# Antibody design against a tetratricopeptide repeat protein

The target is a tetratricopeptide repeat-containing protein from Desulfovibrionales.

Target sequence: MNLQRQHRETLLILGYMYLRMGELERAGRLFAALIAASGERTGSSGTPALDFLDRLAHASMAMVDLERDDPGAALDNLHKAMDGRVLSSREAALHLLRARALWRQDRREEARQAVDAFIGLGGRLDGGQSDGEAKSALSAKSGTRA

Starting antibody Fv, numbered sequentially along each chain: VH: QVQLQESGPGLVKPSETLSLTCTVSGGSISERISLWGWIRQPPGKGLEWIGSILYTGLTKYNPSLKSRVTISVDTSKNQFSLKMNSMTAADTAVYYCARQLLKIRWDYPFPLDGYFDYWGQGTLVTVSS VL: QSALTQPPSVSGAPGQRVAISCTGSSALFRRLGGIHWYQQLPRTAPKLLIYGNDKRPSGVPDRFSGSQSGTSASLVITGLQPEDEADYFCQSEDLISIIQVFGTGTKVTVL

Co-folded model of the target and the binder:
């Protein structure tokens, strides 16, 4: 018995602070530890569902994965953060991250569909640097890129 | 309850360096995961963030001030400090130290931006020859 | 450059409702990370009033409420009292650049 909810919250906050300050390796190690602890908890207890903190750790790790230019890992983590749920408008940003990862893998139609989902949840593209891949996906012609 | 107190000179000559210290009591700078910030307010004007520091020494600065600002932390004294070089009359302001707390929102997939939950009383710094 | 704009002043009689707007670029509001509000009584330090758009810290009366919609946030004071006469500032962070942005400030006058 070792990872209490309060300790998981503290580690998430610390990882987020490192991520915000550009300390990607430190942030990544903290989120990876939280994700590893999640696997032990869900696997050993027989509990199948991720809780909110598990999903937040995966969403945060996807941000690290994108900054490391690892879109495959980002997509795996985003799948866990979404966890088969119907997303709320507050969660629209998960689709924006997904669009960025898909674009980097040259999966242009899927990236466009992710941008459409982001917009459908009330998201807006404003031309910021993080939106550049999403704007490219939105403007790409269907079927013209191989 | 965490309390913050600014200390340092109230008068600085033009071109000289301002040096302020914030002493934290009722809690430890390293006890919680927080940022520790400096904010200033020219008389009758709004608030301007100067910079923030993590207890590990990692800093973030307002880009408009970055070239002349240094923030440091001394966890053994439970203090953090501000140095600002090349002071001018435009730098006359009340200087505040504050704790910047991050909170996880349970209905949101990403942590919230930080907010300043505890403030020092402020110290007026006048830049005058 | 990111900015949060507030009206310079609002006024109301005791018992009335006043609202203070805070508007900015979509970059400051897209994160939905929250708008925070501070009350600054004359010659005092700012005090946290609202965090995360709509949360009140312990000790803040429930006549203060906050909301956010689109690129605008609002602080509402119901049942306006003489002690509410103060300056009010909103605040947000640009998460990408990690710049703390304070609003231009609003003076509330109680008539």
């Amino acid at each position: 018995m070792n990872l209490q909810r309060q300790h998981r919250e503290t580690l998430l906050i610390l990882g987020y602070m490192y991520l915000r300050m550009g300390e990607l390796e430190r942030a990544g190690r903290l989120f990876a530890a939280l994700i590893a602890a999640s696997g032990e908890r869900t696997g050993s207890s027989g509990t199948p569902a991720l809780d909110f903190l598990d999903r937040l750790a995966h969403a945060s790790m996807a941000m690290v994965d994108l900054e490391r230019d690892d879109p495959g890992a980002a997509l795996d983590n985003l799948h866990k953060a979404m966890d088969g749920r119907v997303l709320s408008s507050r969660e629209a940003a998960l689709h924006l991250l997904r669009a960025r990862a898909l674009w980097r893998q040259d999966r242009r139609e899927e990236a466009r569909q992710a941008v459409d989902a982001f917009i459908g949840l009330g998201g807006r593209l404003d031309g910021g640097q993080s939106d550049g891949e999403a704007k490219s996906a939105l403007s790409a012609k269907s079927g013209t890129r191989a | 309850q965490v309390q913050l107190q600014e200390s340092g000179p109230g008068l600085v000559k033009p071109s000289e360096t301002l040096s302020l210290t914030c002493t934290v009591s009722g809690g430890s700078i390293s006890e919680r995961i927080s940022l520790w910030g400096w904010i200033r307010q020219p008389p009758g004007k709004g608030l301007e963030w100067i910079g923030s520091i993590l207890y590990t020494g990692l800093t973030k600065y307002n880009p408009s001030l970055k070239s002349r600002v240094t923030i440091s932390v001394d966890t053994s004294k439970n203090q953090f400090s501000l140095k600002m070089n090349s002071m001018t009359a435009a730098d006359t302001a009340v200087y505040y130290c504050a704790r910047q707390l991050l909170k996880i929102r349970w209905d949101y997939p990403f942590p919230l931006d930080g907010y300043f939950d505890y403030w020092g009383q402020g110290t007026l710094v006048t830049v005058s020859s | 450059q990111s900015a949060l704009t507030q009206p310079p002043s609002v006024s109301g009689a005791p018992g009335q409702r006043v609202a203070i707007s805070c508007t900015g670029s979509s970059a400051l509001f897209r994160r939905l990370g929250g708008i925070h509000w501070y009350q600054q009584l004359p010659r005092t330090a700012p005090k946290l009033l609202i965090y995360g758009n709509d949360k009140r810290p312990s000790g803040v009366p429930d006549r203060f409420s906050g909301s956010q919609s689109g690129t605008s946030a609002s602080l509402v004071i119901t049942g306006l009292q003489p002690e509410d006469e103060a300056d009010y500032f909103c605040q947000s962070e640009d998460l990408i650049s990690i710049i703390q942005v304070f609003g231009t400030g609003t003076k509330v006058t109680v008539l």

All structures and binding outcomes here are predicted by computation rather than measured.

## Design 1

Heavy-chain Leu35 rests against target Met17 and Met21, while heavy-chain Thr56 grazes target Tyr18. What do p.Leu35Phe and p.Thr56Met do?

This design is expected to be a weaker binder, so the starting antibody remains the template for further replacements. No reliable pose emerges to explain why, though the larger side chains may crowd the target helix.

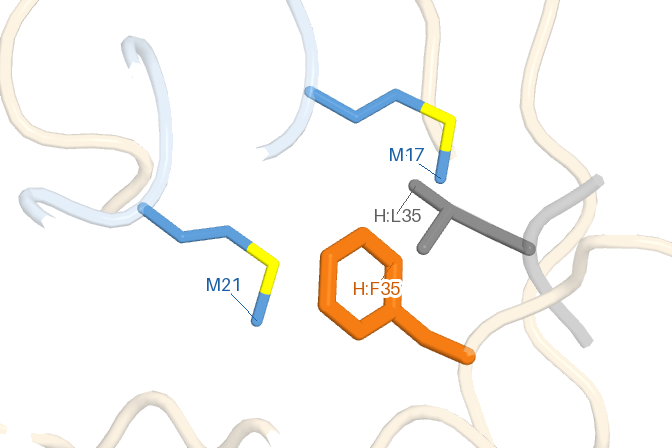
Heavy-chain p.Leu35Phe, with the old side chain gray, the new one orange and target Met17 and Met21 blue. Here and below, any dashes link polar atoms that lie close in one sampled model; the text follows the consensus of the predictions, so the two can differ.

## Design 2

Heavy-chain Ile33 contacts target Ile13, and heavy-chain Trp106 lies against target Glu9, Phe52 and Leu53. How does p.Ile33Trp with p.Trp106Ile fare?

A weaker binder is expected, and the template stays. The new contacts cannot be placed with confidence; tryptophan may be too bulky at position 33, but either replacement could be responsible.

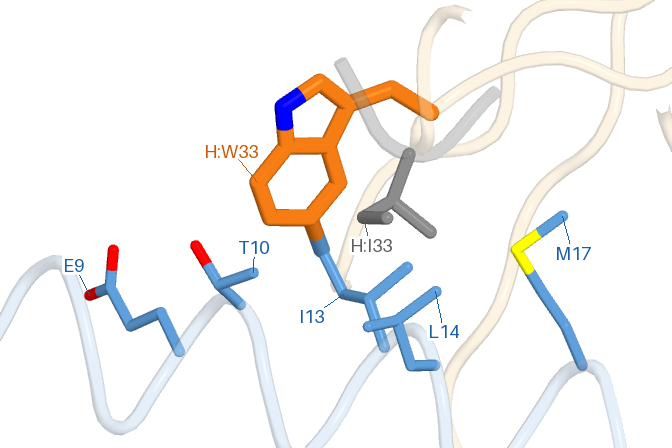
Heavy-chain p.Ile33Trp with target Thr10, Ile13, Leu14 and Met17.

## Design 3

Heavy-chain Trp106, in CDR-H3, meets target Glu9, Phe52 and Leu53, while light-chain Ile96 brushes target Ser130. What follows from p.Trp106Glu and p.Ile96Asn?

The design is expected to be a stronger binder and becomes the template. Glu106 only skims target Phe52 and Arg90, and Asn96 just reaches target Arg20. These contacts do not explain the gain, although a negative charge may suit the nearby arginines.

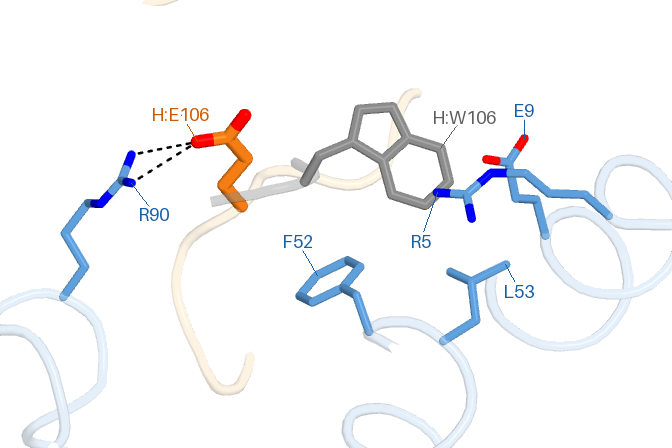
Heavy-chain p.Trp106Glu with target Arg5, Glu9, Phe52, Leu53 and Arg90.

## Design 4

Heavy-chain Ile33 now touches target Thr10 and Ile13, and heavy-chain Arg105 grazes target Phe52. What is the effect of p.Ile33Val plus p.Arg105Ser?

Both enter the template, as the result is expected to be a stronger binder. Val33 keeps target Ile13, and Ser105 still grazes target Phe52. The antibody shifts, bringing heavy-chain Leu102 onto target Tyr16 while heavy-chain Phe110 loses a backbone hydrogen bond to that tyrosine. Removing a positive charge that originally sat near target Arg90 may help, but neither replacement is tested alone.

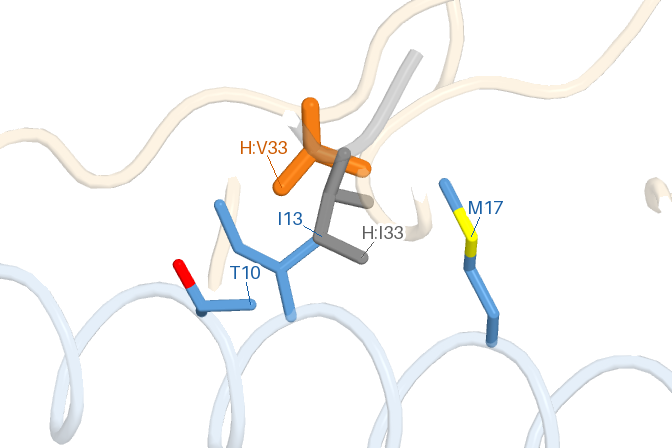
Heavy-chain p.Ile33Val with target Thr10, Ile13 and Met17.

## Design 5

Heavy-chain Pro111 sits against target Tyr16 and Leu56, and light-chain Ile98 against target Arg20. How do p.Pro111Ala and p.Ile98Phe compare with the template?

The pair is expected to give a weaker binder and is dropped. In a shifted pose, Phe98 still meets target Arg20, but Ala111 scarcely reaches target Tyr16. Proline's ring may supply both nonpolar contact and loop rigidity.

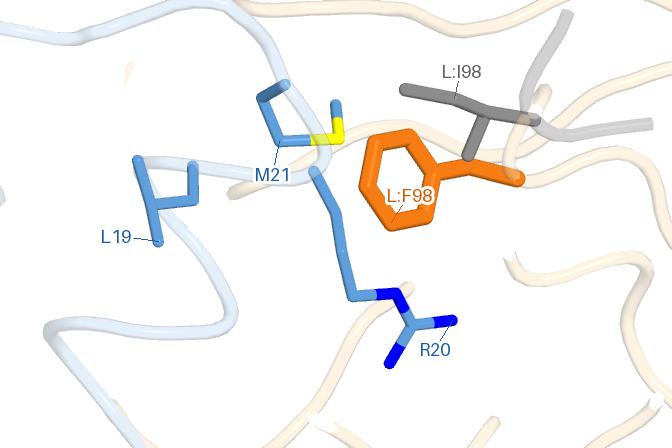
Light-chain p.Ile98Phe with target Leu19, Arg20 and Met21.

## Design 6

Heavy-chain Phe110 nestles among target Tyr16, Ala59, Ser60, Met63, Leu94 and Leu97. Light-chain Ser26 touches target Arg124 and Asp126 and hydrogen-bonds to the backbone of target Leu125 and Asp126. What happens with p.Phe110Thr and p.Ser26Ala?

The expectation is a weaker binder, leaving the template unchanged. Thr110 merely brushes target Tyr16, as Ala26 does target Asp126. Threonine probably underfills the largely hydrophobic pocket, and alanine lacks serine's hydrogen-bonding hydroxyl.

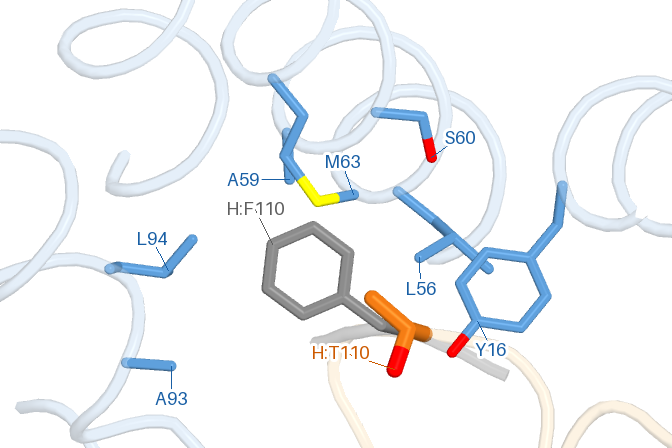
Heavy-chain p.Phe110Thr with target Tyr16, Ala59, Met63 and Leu94.

## Design 7

Heavy-chain Ile104 contacts target Glu9, Leu12, Ile13, Phe52, Leu53 and Leu56, while heavy-chain Tyr108 leans on target Arg90. Where do p.Ile104Leu and p.Tyr108Gly lead?

This design is expected to be a weaker binder and is set aside. The pose moves, Leu104 loses target Phe52 and Leu53, and Gly108 makes only glancing contacts. Isoleucine's branching may fit better, or glycine may loosen the loop while removing the ring beside the arginine.

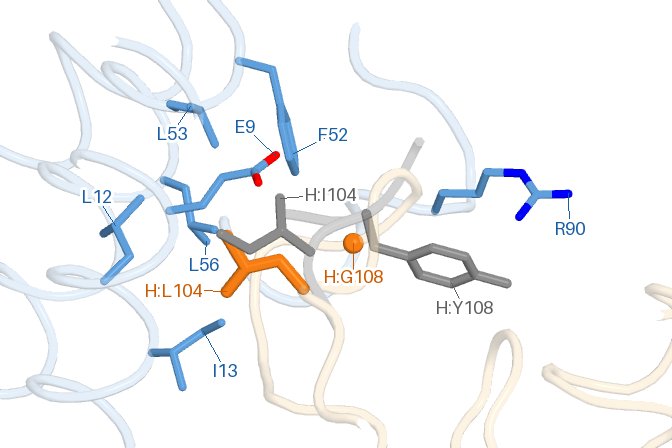
Heavy-chain p.Ile104Leu and p.Tyr108Gly with target Ile13, Phe52, Leu53, Leu56 and Arg90.

## Design 8

Heavy-chain Val33 touches target Ile13, and heavy-chain Phe110 fills the pocket around target Met63. What comes of p.Val33Ile with p.Phe110Gly?

A much weaker binder is expected, and neither replacement is kept. Ile33 retains target Ile13, whereas Gly110 only skims target Leu56. The vacated pocket is the likeliest cause, though the return to isoleucine may contribute.

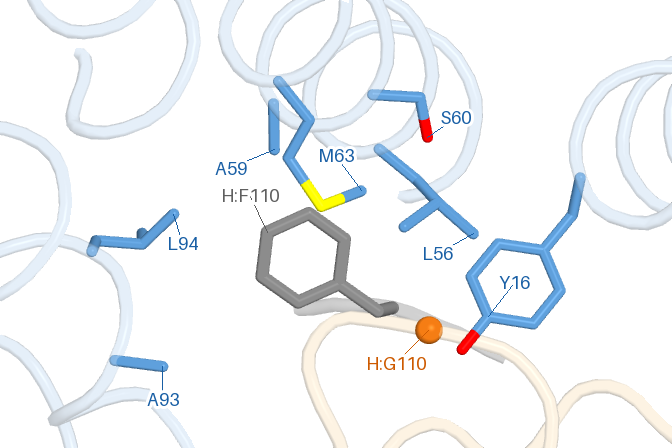
Heavy-chain p.Phe110Gly with target Tyr16, Leu56, Met63 and Leu94.

## Design 9

In the template, heavy-chain Glu106 forms a salt bridge with target Arg5 and touches target Phe52. Heavy-chain Asp107 lies against target Arg90, forming another. What do p.Glu106Phe and p.Asp107Gln bring?

The result is expected to be a far weaker binder, so the template stands. Without a trustworthy pose the new contacts are unknown, but neither neutral side chain can form a salt bridge, which plausibly accounts for the loss.

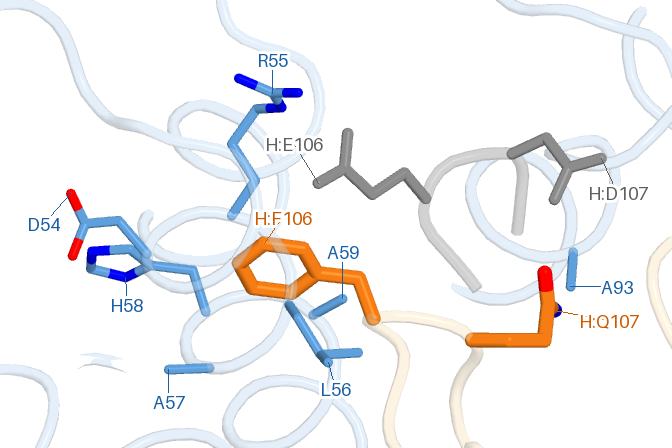
Heavy-chain p.Glu106Phe and p.Asp107Gln, overlaid on the template's pose, with target Asp54, Arg55, Leu56 and Ala93.

## Design 10

Heavy-chain Tyr108 flanks target Arg90, and heavy-chain Phe110 occupies the pocket between the target's helices. How does the antibody respond to p.Tyr108Ser and p.Phe110Gly?

It is expected to be a weaker binder, and the template is retained. As the pose shifts, Ser108 grazes target Leu56, Arg90 and Ala93, and Gly110 grazes target Tyr16 and Met63. Small residues apparently cannot replace the surface of the aromatic rings.

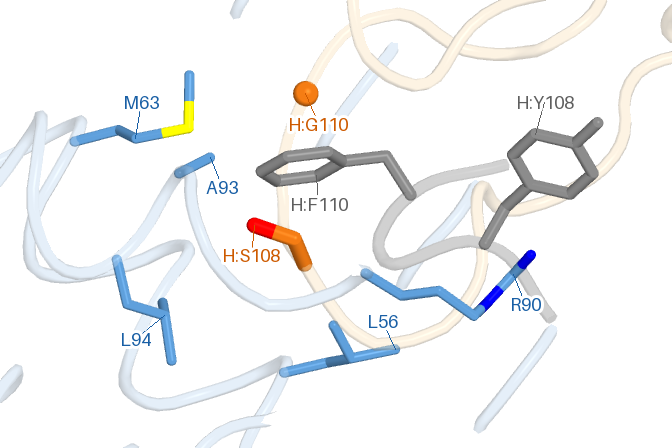
Heavy-chain p.Tyr108Ser and p.Phe110Gly with target Leu56, Met63 and Arg90, the template overlaid on the new pose.

## Design 11

Heavy-chain Tyr108 and light-chain Ile98 rest on target Arg90 and Arg20, respectively. What results from p.Tyr108Ser and p.Ile98Leu?

Expected to be a much weaker binder, this design is discarded. Leu98 still contacts target Arg20, but Ser108 hardly reaches target Leu56 and Arg90. Losing the ring against arginine probably matters, although the contacts do not fully explain so large a drop.

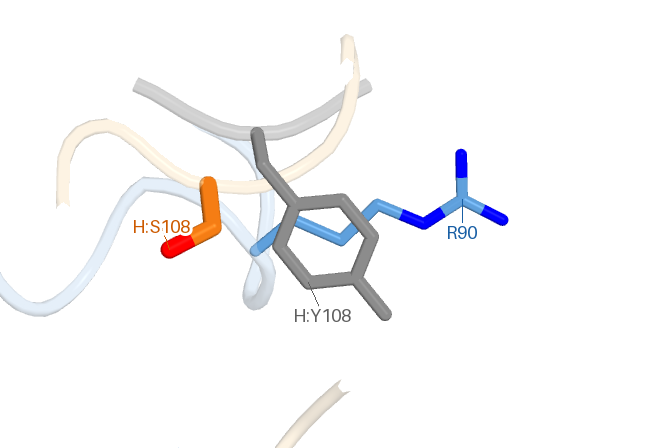
Heavy-chain p.Tyr108Ser with target Arg90.

## Design 12

Heavy-chain Val33 meets target Ile13, while heavy-chain Glu106 pairs with target Arg5 and touches target Phe52. How does p.Val33Ile with p.Glu106Phe turn out?

The template stays, because a weaker binder is expected. In an altered pose, Ile33 adds target Thr10, and Phe106 lies against target Phe52 and Leu56. This nonpolar contact seems not to repay the lost salt bridge, and heavy-chain Ile104 also loses target Phe52 and Leu53.

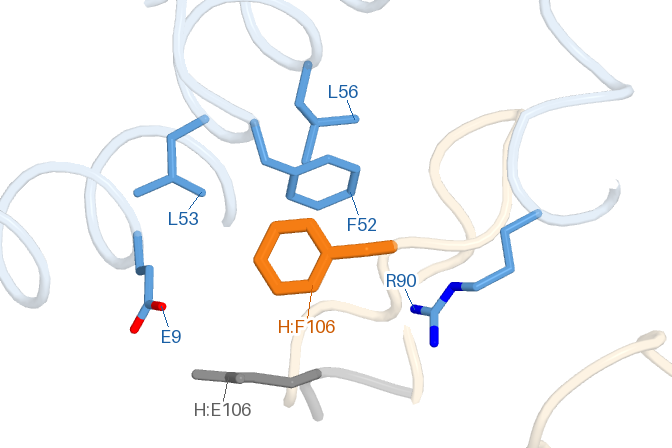
Heavy-chain p.Glu106Phe with target Phe52, Leu53 and Leu56, the template overlaid on the new pose.

## Design 13

Heavy-chain Ser105 brushes target Phe52, and heavy-chain Phe110 sits in the pocket lined by target Met63, Leu94 and Leu97. What about p.Ser105Arg and p.Phe110Lys?

Together they are expected to make a weaker binder and are not carried forward. The antibody repositions, with Arg105 only brushing target Phe52 and Lys110 finding no lasting contact. Lysine's charge likely suits the hydrophobic pocket poorly, and the target's arginines may repel both new side chains.

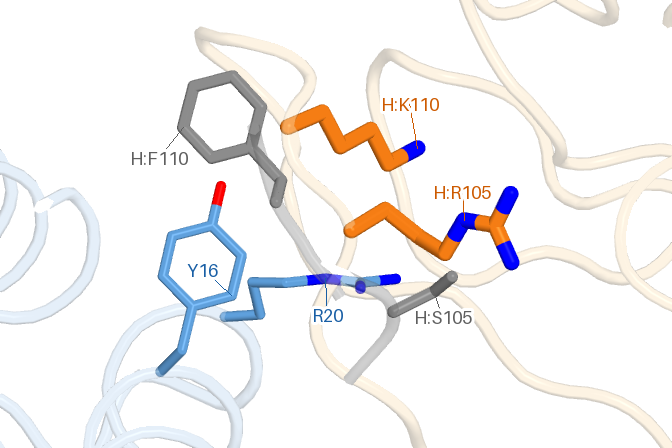
Heavy-chain p.Ser105Arg and p.Phe110Lys with target Tyr16 and Arg20, the template overlaid on the new pose.

## Design 14

Heavy-chain Arg32 lies against target Leu14, and light-chain Asn96 hydrogen-bonds to target Ser130. What do p.Arg32Ser and p.Asn96Ser change?

This design is expected to be a stronger binder and becomes the template. Ser32 has no persistent contact, and Ser96 just grazes target Arg145, so the benefit may be indirect. Light-chain Ser26 trades its hydrogen bond to target Leu125 for further bonding with target Asp126, and the reduced positive charge may also help.

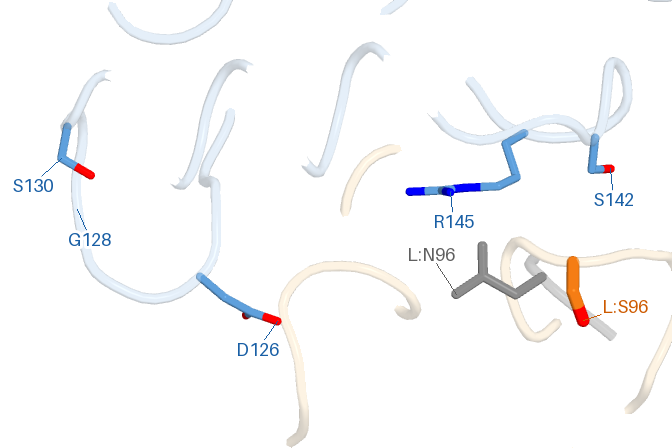
Light-chain p.Asn96Ser with target Asp126, Ser130 and Arg145.

## The resulting antibody

Design 14 is the best overall and is expected to be a much stronger binder than the starting antibody, with a confidently modelled interface. It carries heavy-chain p.Arg32Ser, p.Ile33Val, p.Arg105Ser and p.Trp106Glu, plus light-chain p.Ile96Ser.

Final sequence: VH: QVQLQESGPGLVKPSETLSLTCTVSGGSISESVSLWGWIRQPPGKGLEWIGSILYTGLTKYNPSLKSRVTISVDTSKNQFSLKMNSMTAADTAVYYCARQLLKISEDYPFPLDGYFDYWGQGTLVTVSS VL: QSALTQPPSVSGAPGQRVAISCTGSSALFRRLGGIHWYQQLPRTAPKLLIYGNDKRPSGVPDRFSGSQSGTSASLVITGLQPEDEADYFCQSEDLSSIIQVFGTGTKVTVL

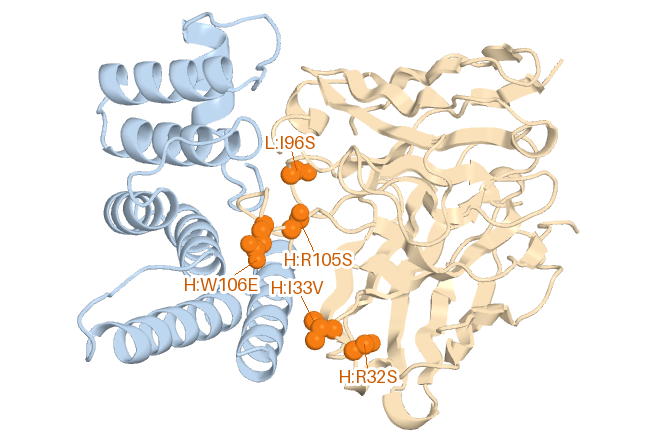
The whole final complex, with the target pale blue, the antibody pale orange and side chains that differ from the start as orange spheres.

## What the predictions favor

Because the replacements come in pairs, single-position preferences are inferences. The predictions favor a hydrophobic core in heavy-chain CDR-H3: aromatic Phe110 in the pocket, branched Ile104 between helices, rigid Pro111 against target Tyr16, and aromatic Tyr108 beside target Arg90. Aliphatic heavy-chain Val33, Leu35, Leu54, Leu58 and Leu102 cover the target helix from Ile13 to Met21.

Around that core, they favor acidic side chains facing arginines. Heavy-chain Glu106 pairs with target Arg5, heavy-chain Asp107 and light-chain Asp54 with target Arg90, and heavy-chain Asp113 and light-chain Glu93 with target Arg20. Light-chain Ser26 supplies hydrogen bonds to target Asp126, and isoleucine remains the preferred choice at light-chain position 98.

In the heavy chain, the predictions argue against extra bulk at positions 33 and 35, positive charge at 32, 105 and 110, loss of the acids at 106 and 107, and small residues in place of the rings at 108, 110 and 111.